Student: The target is a DUF2666 domain-containing protein from the TACK group: MIESIGDETVLFCLGFKIKEEYSAAYVQNVLEGFGDIVVQALDKHFIADTEHARLILLQAFEAFKRGLYVAKKSRVDILLKFLCTKKIETALKDAFPADNVKEFVLAGFGSREKVVEMVKFLESLGAFDEKILEPSREKLEFLIRYHGLSEDEVKNYGVGKILCDKSAAVFSKYYKLKSSASTL

The starting minibinder is: MSDFEDFKEYREERWKENKKELRKVLKENNPGMTDEEVEKFVDEMEDFHKSVVKKYKEWYEEDQQ

Folding the sequences together gives this model.
Amino acid sequence: MIESIGDETVLFCLGFKIKEEYSAAYVQNVLEGFGDIVVQALDKHFIADTEHARLILLQAFEAFKRGLYVAKKSRVDILLKFLCTKKIETALKDAFPADNVKEFVLAGFGSREKVVEMVKFLESLGAFDEKILEPSREKLEFLIRYHGLSEDEVKNYGVGKILCDKSAAVFSKYYKLKSSASTL
Amino acid sequence: MSDFEDFKEYREERWKENKKELRKVLKENNPGMTDEEVEKFVDEMEDFHKSVVKKYKEWYEEDQQ
Repeated sequence: MIESIGDETVLFCLGFKIKEEYSAAYVQNVLEGFGDIVVQALDKHFIADTEHARLILLQAFEAFKRGLYVAKKSRVDILLKFLCTKKIETALKDAFPADNVKEFVLAGFGSREKVVEMVKFLESLGAFDEKILEPSREKLEFLIRYHGLSEDEVKNYGVGKILCDKSAAVFSKYYKLKSSASTL
Repeated sequence: MSDFEDFKEYREERWKENKKELRKVLKENNPGMTDEEVEKFVDEMEDFHKSVVKKYKEWYEEDQQ
């Protein structure tokens, strides 16, 4: 998923199947050198569907624009927002893909031009696969259990909308403010 | 009810309670904040959440075309 947000910036959430010789840690390290992109690798089970992903990423971008943060690295705030937590160590432990995990998500935002460059580069390391982002009963059950969600609320609103609100509520309580506007 | 209307309804109802909790937590975590500063930040968070709802409405309307 790549979504324009009213200017040169896009939100992206991409299912990626990396070649066996590489890892999420390798990709994360290389992508930090791209400039004008905020990108975080994470476990696919923390993303209910594309609607969930685009809402969390919108919230992450709006916070970034407003100079609001919890983690000093903007990419880590993306991970925290998907997990609805301020605890960086727990989020990395639970959701950063281990070296043997070859299917994972790359989520973030950046200029359209830089995101296109990133996508082209990533094609040398593996293949994109939209099935990684598809909803499943397995993901739904995992998210309900992981977050301790109310079955009645899930039935009425769906997991994605609940998690987007839960993330917003958690972060509103713990945001720090930079003294000047954020840049990518 | 549409997905957009479900999202808006859910966010608005939750925000009523979340606003009360936010005021409490801001004062507890930031004892030096004045009531005016607390309300300004609460207003900024409300504007933030309204911006998200507005953008979701735009995406929903585009998806229906």

How does it sit?

Tutor: Its first helix lies along target Lys161, Asp165 and Lys173. The second covers target Leu55 and Leu58 and reaches Arg66 and Tyr175. All structures and outcomes here are computed, with nothing measured in a lab.

Student: Binder Asn18 grazes target Asp165 and Ala169, while Phe48 spreads across the patch around target Arg66. Hypothetically, would N18H with F48L make binding worse or better?

Tutor: Better, by prediction, so this becomes the parent, the design that further substitutions build on. His18 hydrogen-bonds to target Asp165, perhaps outweighing Leu48's smaller footprint.

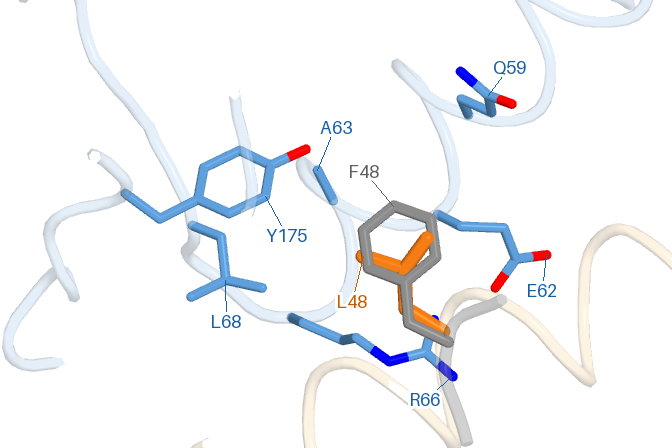
F48L near target Glu62, Ala63 and Arg66, with the old side chain gray, the new one orange and target residues blue. The close-ups each come from a single predicted structure, whose polar contacts are dashed; only those that persist from model to model count as bonds in the text.

Student: Binder Arg14 forms a salt bridge with target Asp165, which Trp15 brushes. Will the target be bound less tightly after R14K and W15H?

Tutor: Yes, far less tightly, as modelled. Neither new residue keeps a steady contact, and the binder shifts. Positive charge alone may not replace arginine's reach.

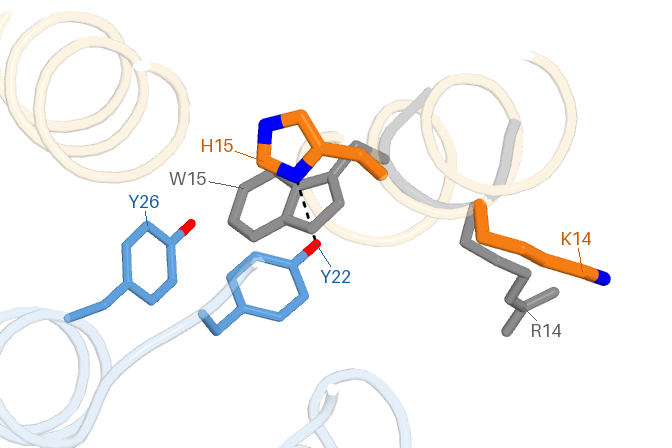
R14K and W15H with target Tyr22 and Tyr26, the old binder overlaid on the new pose.

Student: Binder Tyr10 lies against target Tyr157, Ile162 and Asp165, while His49 now has no steady partner. Tell me plainly whether Y10W with H49Q helps or harms.

Tutor: It helps predicted binding, and both carry forward. Trp10's larger ring adds target Lys161, a plausible gain, though Gln49 also skims target Gln59 and Ala168.

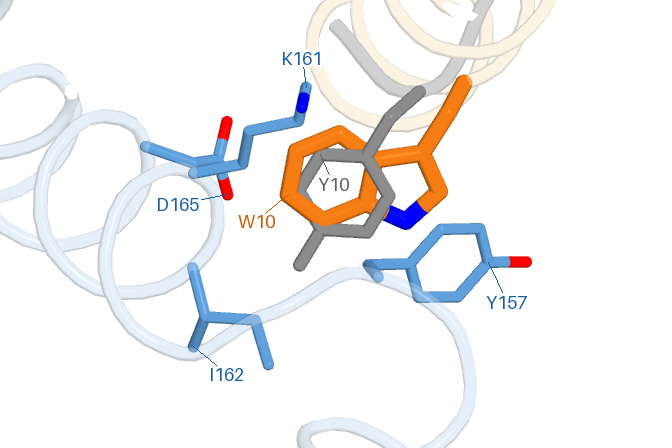
Y10W among target Tyr157, Lys161, Ile162 and Asp165.

Student: Binder Trp15 touches target Ala168, and Lys55 lies along target Ile5 and Leu58. Verdict on W15F with K55R?

Tutor: Detrimental, in the prediction. Arg55 keeps those neighbours and bonds to the backbone of target Ile5, but Phe15 loses contact, perhaps because its ring is too small.

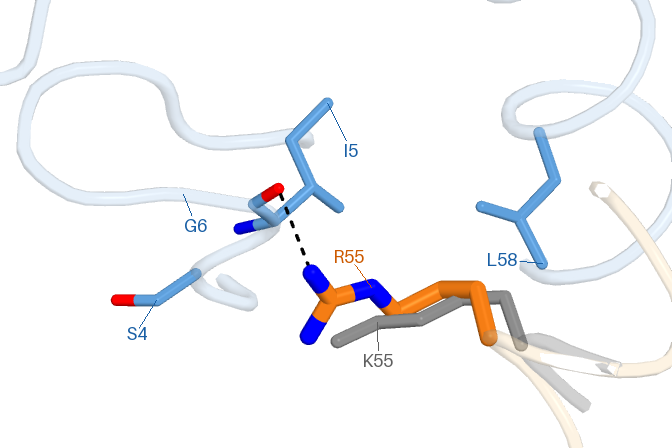
K55R beside target Ile5 and Leu58.

Student: Binder Arg11 hydrogen-bonds to target Gln59, and Leu22 and Met45 both meet target Ser172. Are R11W, L22Y and M45H likely to make the binder stickier?

Tutor: No, it is predicted to be less sticky. Trp11 reaches target Leu55, and Tyr22 and His45 bond to the target's backbone. Contacts lost by binder Phe7, Trp10 and Trp15 may offset this.

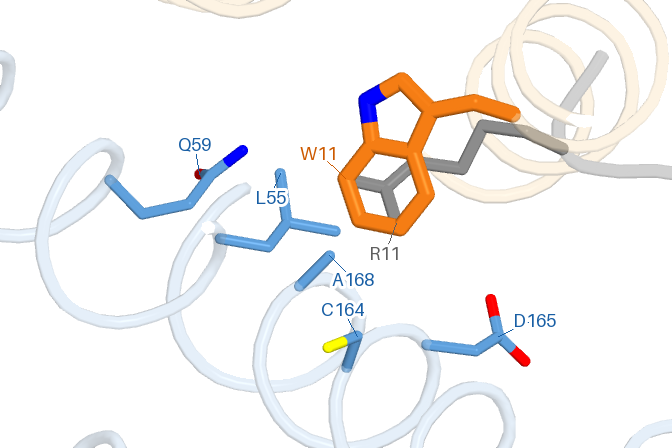
R11W near target Leu55, Gln59, Cys164 and Ala168.

Student: Binder Glu44 has no steady partner, and Val52 nestles against target Leu58, Gln59 and Glu62. What is the expected outcome of E44V with V52R?

Tutor: Probably greatly diminished binding. No reliable placement emerges, so new contacts are unknown. Arginine may be too long for valine's spot.

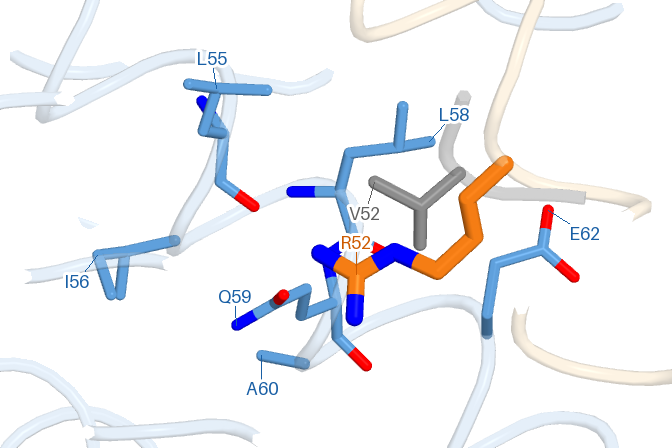
V52R overlaid on the earlier pose, near target Leu58, Gln59 and Glu62.

Student: Binder Trp15 still meets target Ala168, and Lys55 target Ile5 and Leu58. Would W15L with K55Y bind worse or better?

Tutor: Far worse, as computed. Tyr55 keeps both neighbours, but Leu15 loses touch. Shrinking Trp15 again looks costly, though it is not the only change.

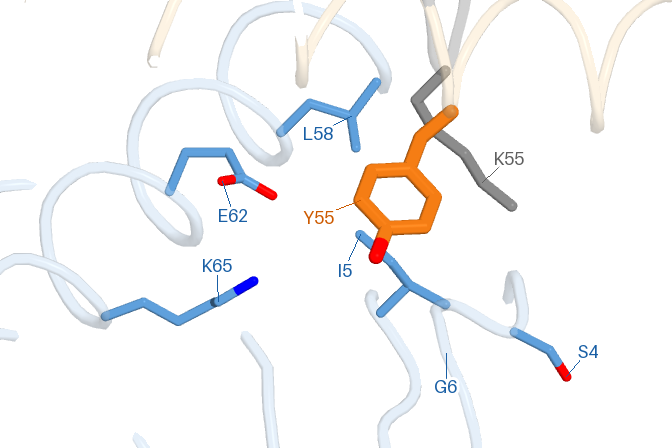
K55Y beside target Ile5, Leu58 and Glu62.

Student: Binder Phe7 touches target Lys161, Glu44 is free, and Tyr56 meets target Leu55 and bonds to target Glu51. Is binding looser after F7A, E44L and Y56N?

Tutor: Yes, far looser by prediction, with no trustworthy pose. Removing both rings plausibly strips away too much buried surface.

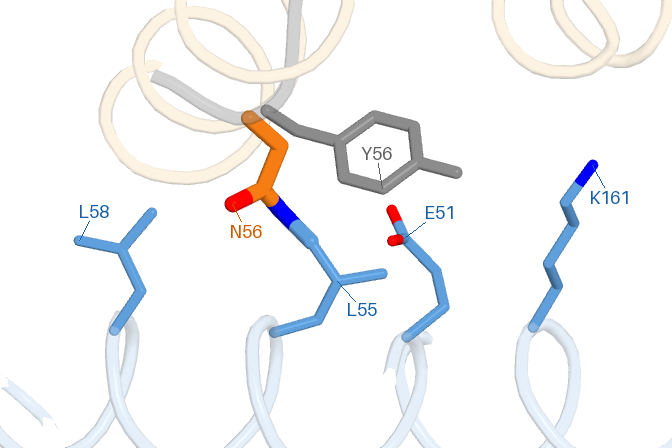
Y56N near target Glu51 and Leu55.

Student: Binder Arg11 and Val52 contact target Gln59, and His18 bonds to target Asp165. Do R11F, H18R and V52F help or harm?

Tutor: They harm modelled binding. Phe11 meets target Ala168, Arg18 pairs with target Asp165, and Phe52 reaches target Cys164. But Leu22 leaves target Ser172 and Lys173, so the added bulk may disturb the fit.

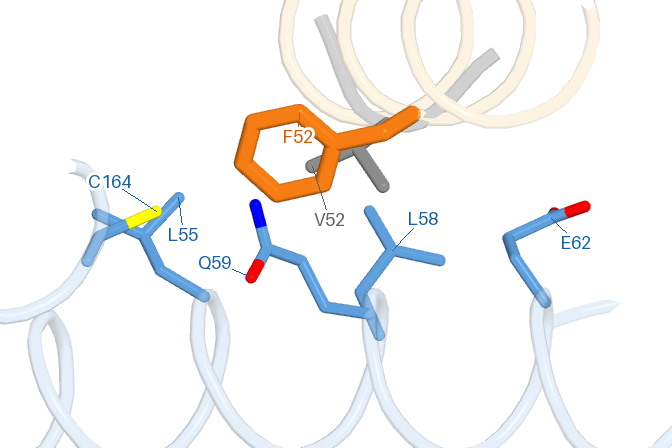
V52F among target Leu55, Leu58, Gln59 and Cys164.

Student: Binder Val25 touches target Lys173, Phe41 touches target Leu177, and binder Glu62 has no steady partner. Verdict on V25F, F41W and E62R?

Tutor: Predicted beneficial, giving a new parent. Phe25 adds target Tyr174. Trp41 meets target Leu68 and Tyr175 and bonds to the backbone of target Ser172, while Arg62 forms a salt bridge with target Glu3. Any of these could contribute.

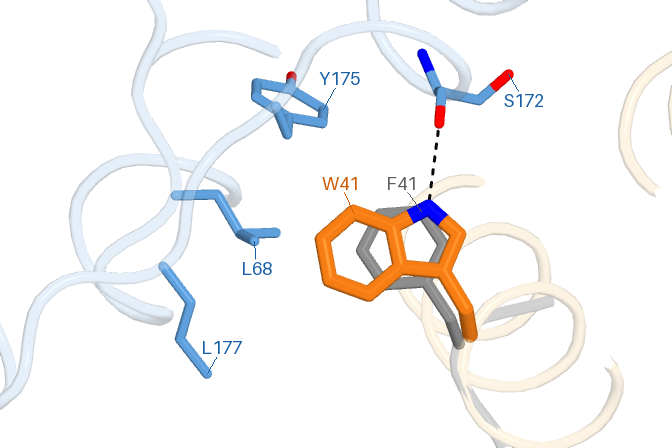
F41W near target Leu68, Ser172, Tyr175 and Leu177.

Student: Binder Asp6 makes no lasting contact, and Lys55 remains against target Ile5 and Leu58. Are D6K and K55L likely to make it stickier?

Tutor: No, expect little change, and the parent stays. Lys6 grazes target Tyr157, and binder Leu55 touches target Leu58 and Glu62, suggesting position 55 can do without a charge.

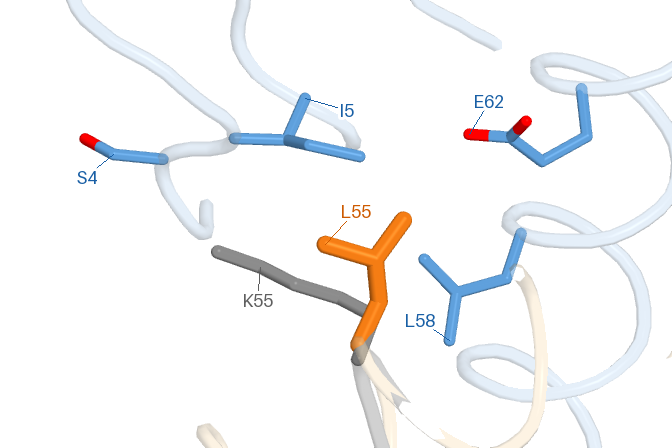
K55L beside target Ile5, Leu58 and Glu62.

Student: Binder Phe7 meets target Lys161, Phe25 covers target Lys173 and Tyr174, and Trp59 bonds to target Glu3 beside Arg54 and Leu58. What is expected from F7Y, F25V and W59M?

Tutor: Probably unchanged binding, so none is kept. Tyr7 holds the same contact, and Val25 gives up target Tyr174. Met59 loses the hydrogen bond but keeps most neighbours, which may suffice.

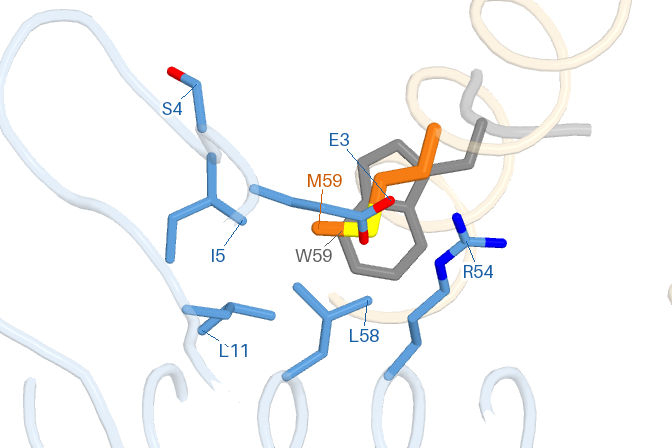
W59M near target Glu3, Leu11, Arg54 and Leu58.

Student: Binder Trp41 contacts target Leu68, Ser172 and Tyr175, while Val52 and Lys55 share target Leu58. Would W41H, V52Q and K55F make binding worse or better?

Tutor: Better, as modelled, and all carry forward. His41 keeps the backbone bond, Gln52 hydrogen-bonds to target Gln59, and Phe55 covers target Leu55 and Leu58. Matching amide with amide and ring with leucines may help, but the whole binder also shifts, and Trp15 gains a bond to target Asp165.

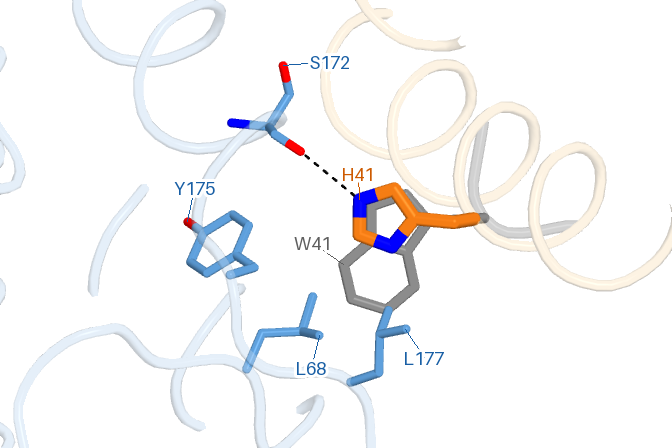
W41H near target Leu68, Ser172 and Tyr175.

Student: Binder Val38 has no steady contact, and Trp59 now sits among target His52, Leu55, Lys161 and Cys164. Will the target be held less tightly after V38I and W59L?

Tutor: Yes, far less, in the prediction. Ile38 finds no partner, and Leu59 lands by target Ile5, Arg54 and Leu58 as the binder moves. This parent's pose may depend on the large ring.

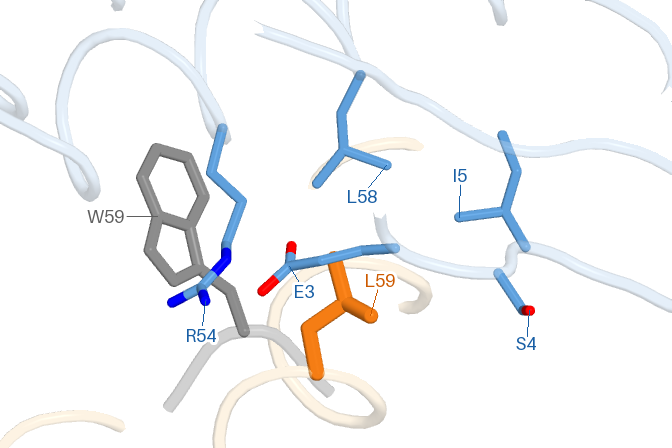
W59L near target Ile5, Arg54 and Leu58, the old binder overlaid on the new pose.

Student: Binder Glu44 now touches target Leu68, and Arg62 pairs with target Glu51. Do E44L and R62K help or harm?

Tutor: Neither, really, by prediction, so the parent stands. Both contacts survive, suggesting lysine supplies the charge about as well.

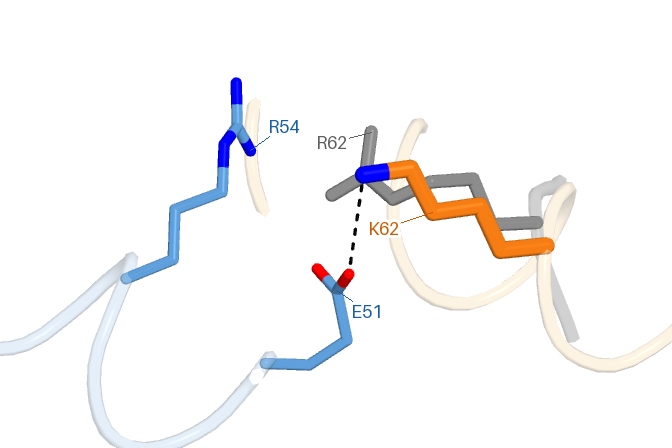
R62K near target Glu51 and Arg54.

Student: Binder Phe7 touches target Tyr157 and Lys161, loop residue Met33 is free, and Asp47 pairs with target Arg66. Verdict on F7Y, M33Y and D47L?

Tutor: Strongly detrimental, as computed. The pose moves, Tyr7 trades target Tyr157 for a backbone bond to target Lys161, and neither Tyr33 nor Leu47 engages. The lost salt bridge is a plausible cause.

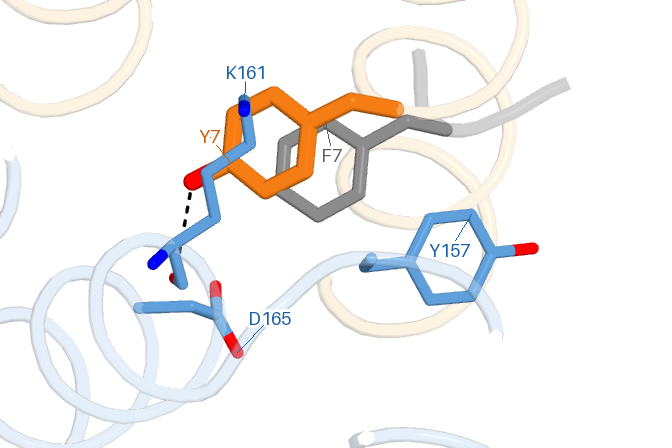
F7Y near target Tyr157, Lys161 and Asp165.

Student: Binder Phe7 has those same contacts, and Arg11 forms a salt bridge with target Asp165. Is F7Y with R11A likely to be stickier?

Tutor: No, expect it to be less sticky. The binder shifts, Tyr7 keeps only target Lys161, and Ala11 loses contact. The missing charge pair may matter, but F7Y, tolerated in an earlier trial, could also cost something in this pose.

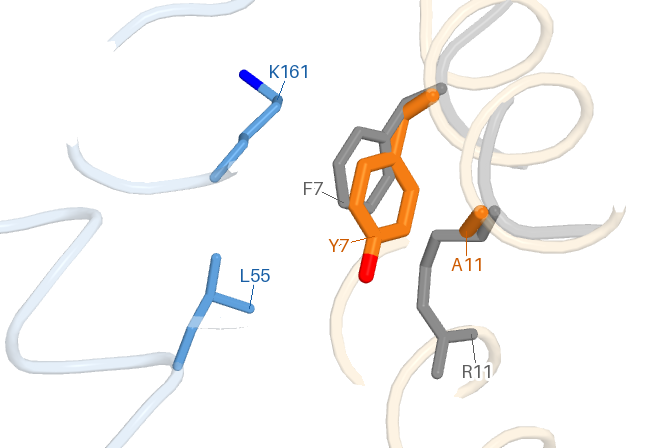
F7Y and R11A near target Leu55 and Lys161, the old binder overlaid on the new pose.

Student: Which design comes out best?

Tutor: The parent from the W41H, V52Q and K55F trial, predicted to bind far better than the start: MSDFEDFKEWREERWKEHKKELRKFLKENNPGMTDEEVEKHVDEMEDLQKSQVKFYKEWYERDQQ

Relative to the start, it carries Y10W, N18H, V25F, F41H, F48L, H49Q, V52Q, K55F and E62R.

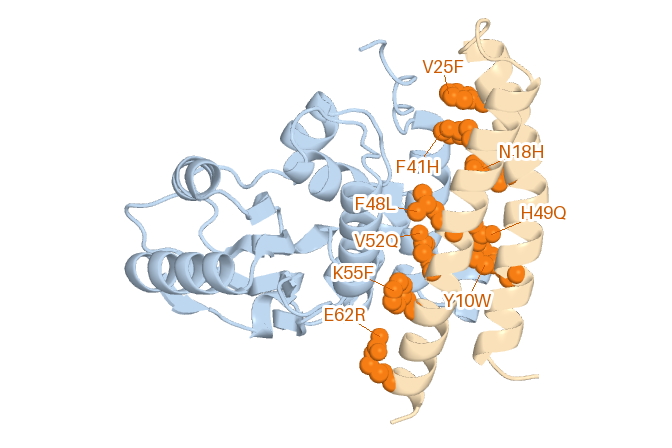
The final complex, with the target pale blue, the binder pale orange and side chains that differ from the start as orange spheres.

Student: So what does this target want from a binder?

Tutor: Substitutions came in groups, so single positions are inferences. The predictions favor binder rings on the target's helices: Phe7 and Trp10 by target Tyr157, Trp15 by target Ala168, and Phe55, Tyr56 and Trp59 around target Leu55.

They also favor matched polar partners: Arg11 and Arg14 for target Asp165, Asp47 for target Arg66, Gln52 for target Gln59, and His18 and His41 for target Ser172. Binder position 62 takes either arginine or lysine opposite target Glu51.

They argue against shrinking binder Trp15, Tyr56 or, in the final pose, Trp59, against giving up the salt bridges to target Asp165 and Arg66, and against arginine or phenylalanine at binder position 52.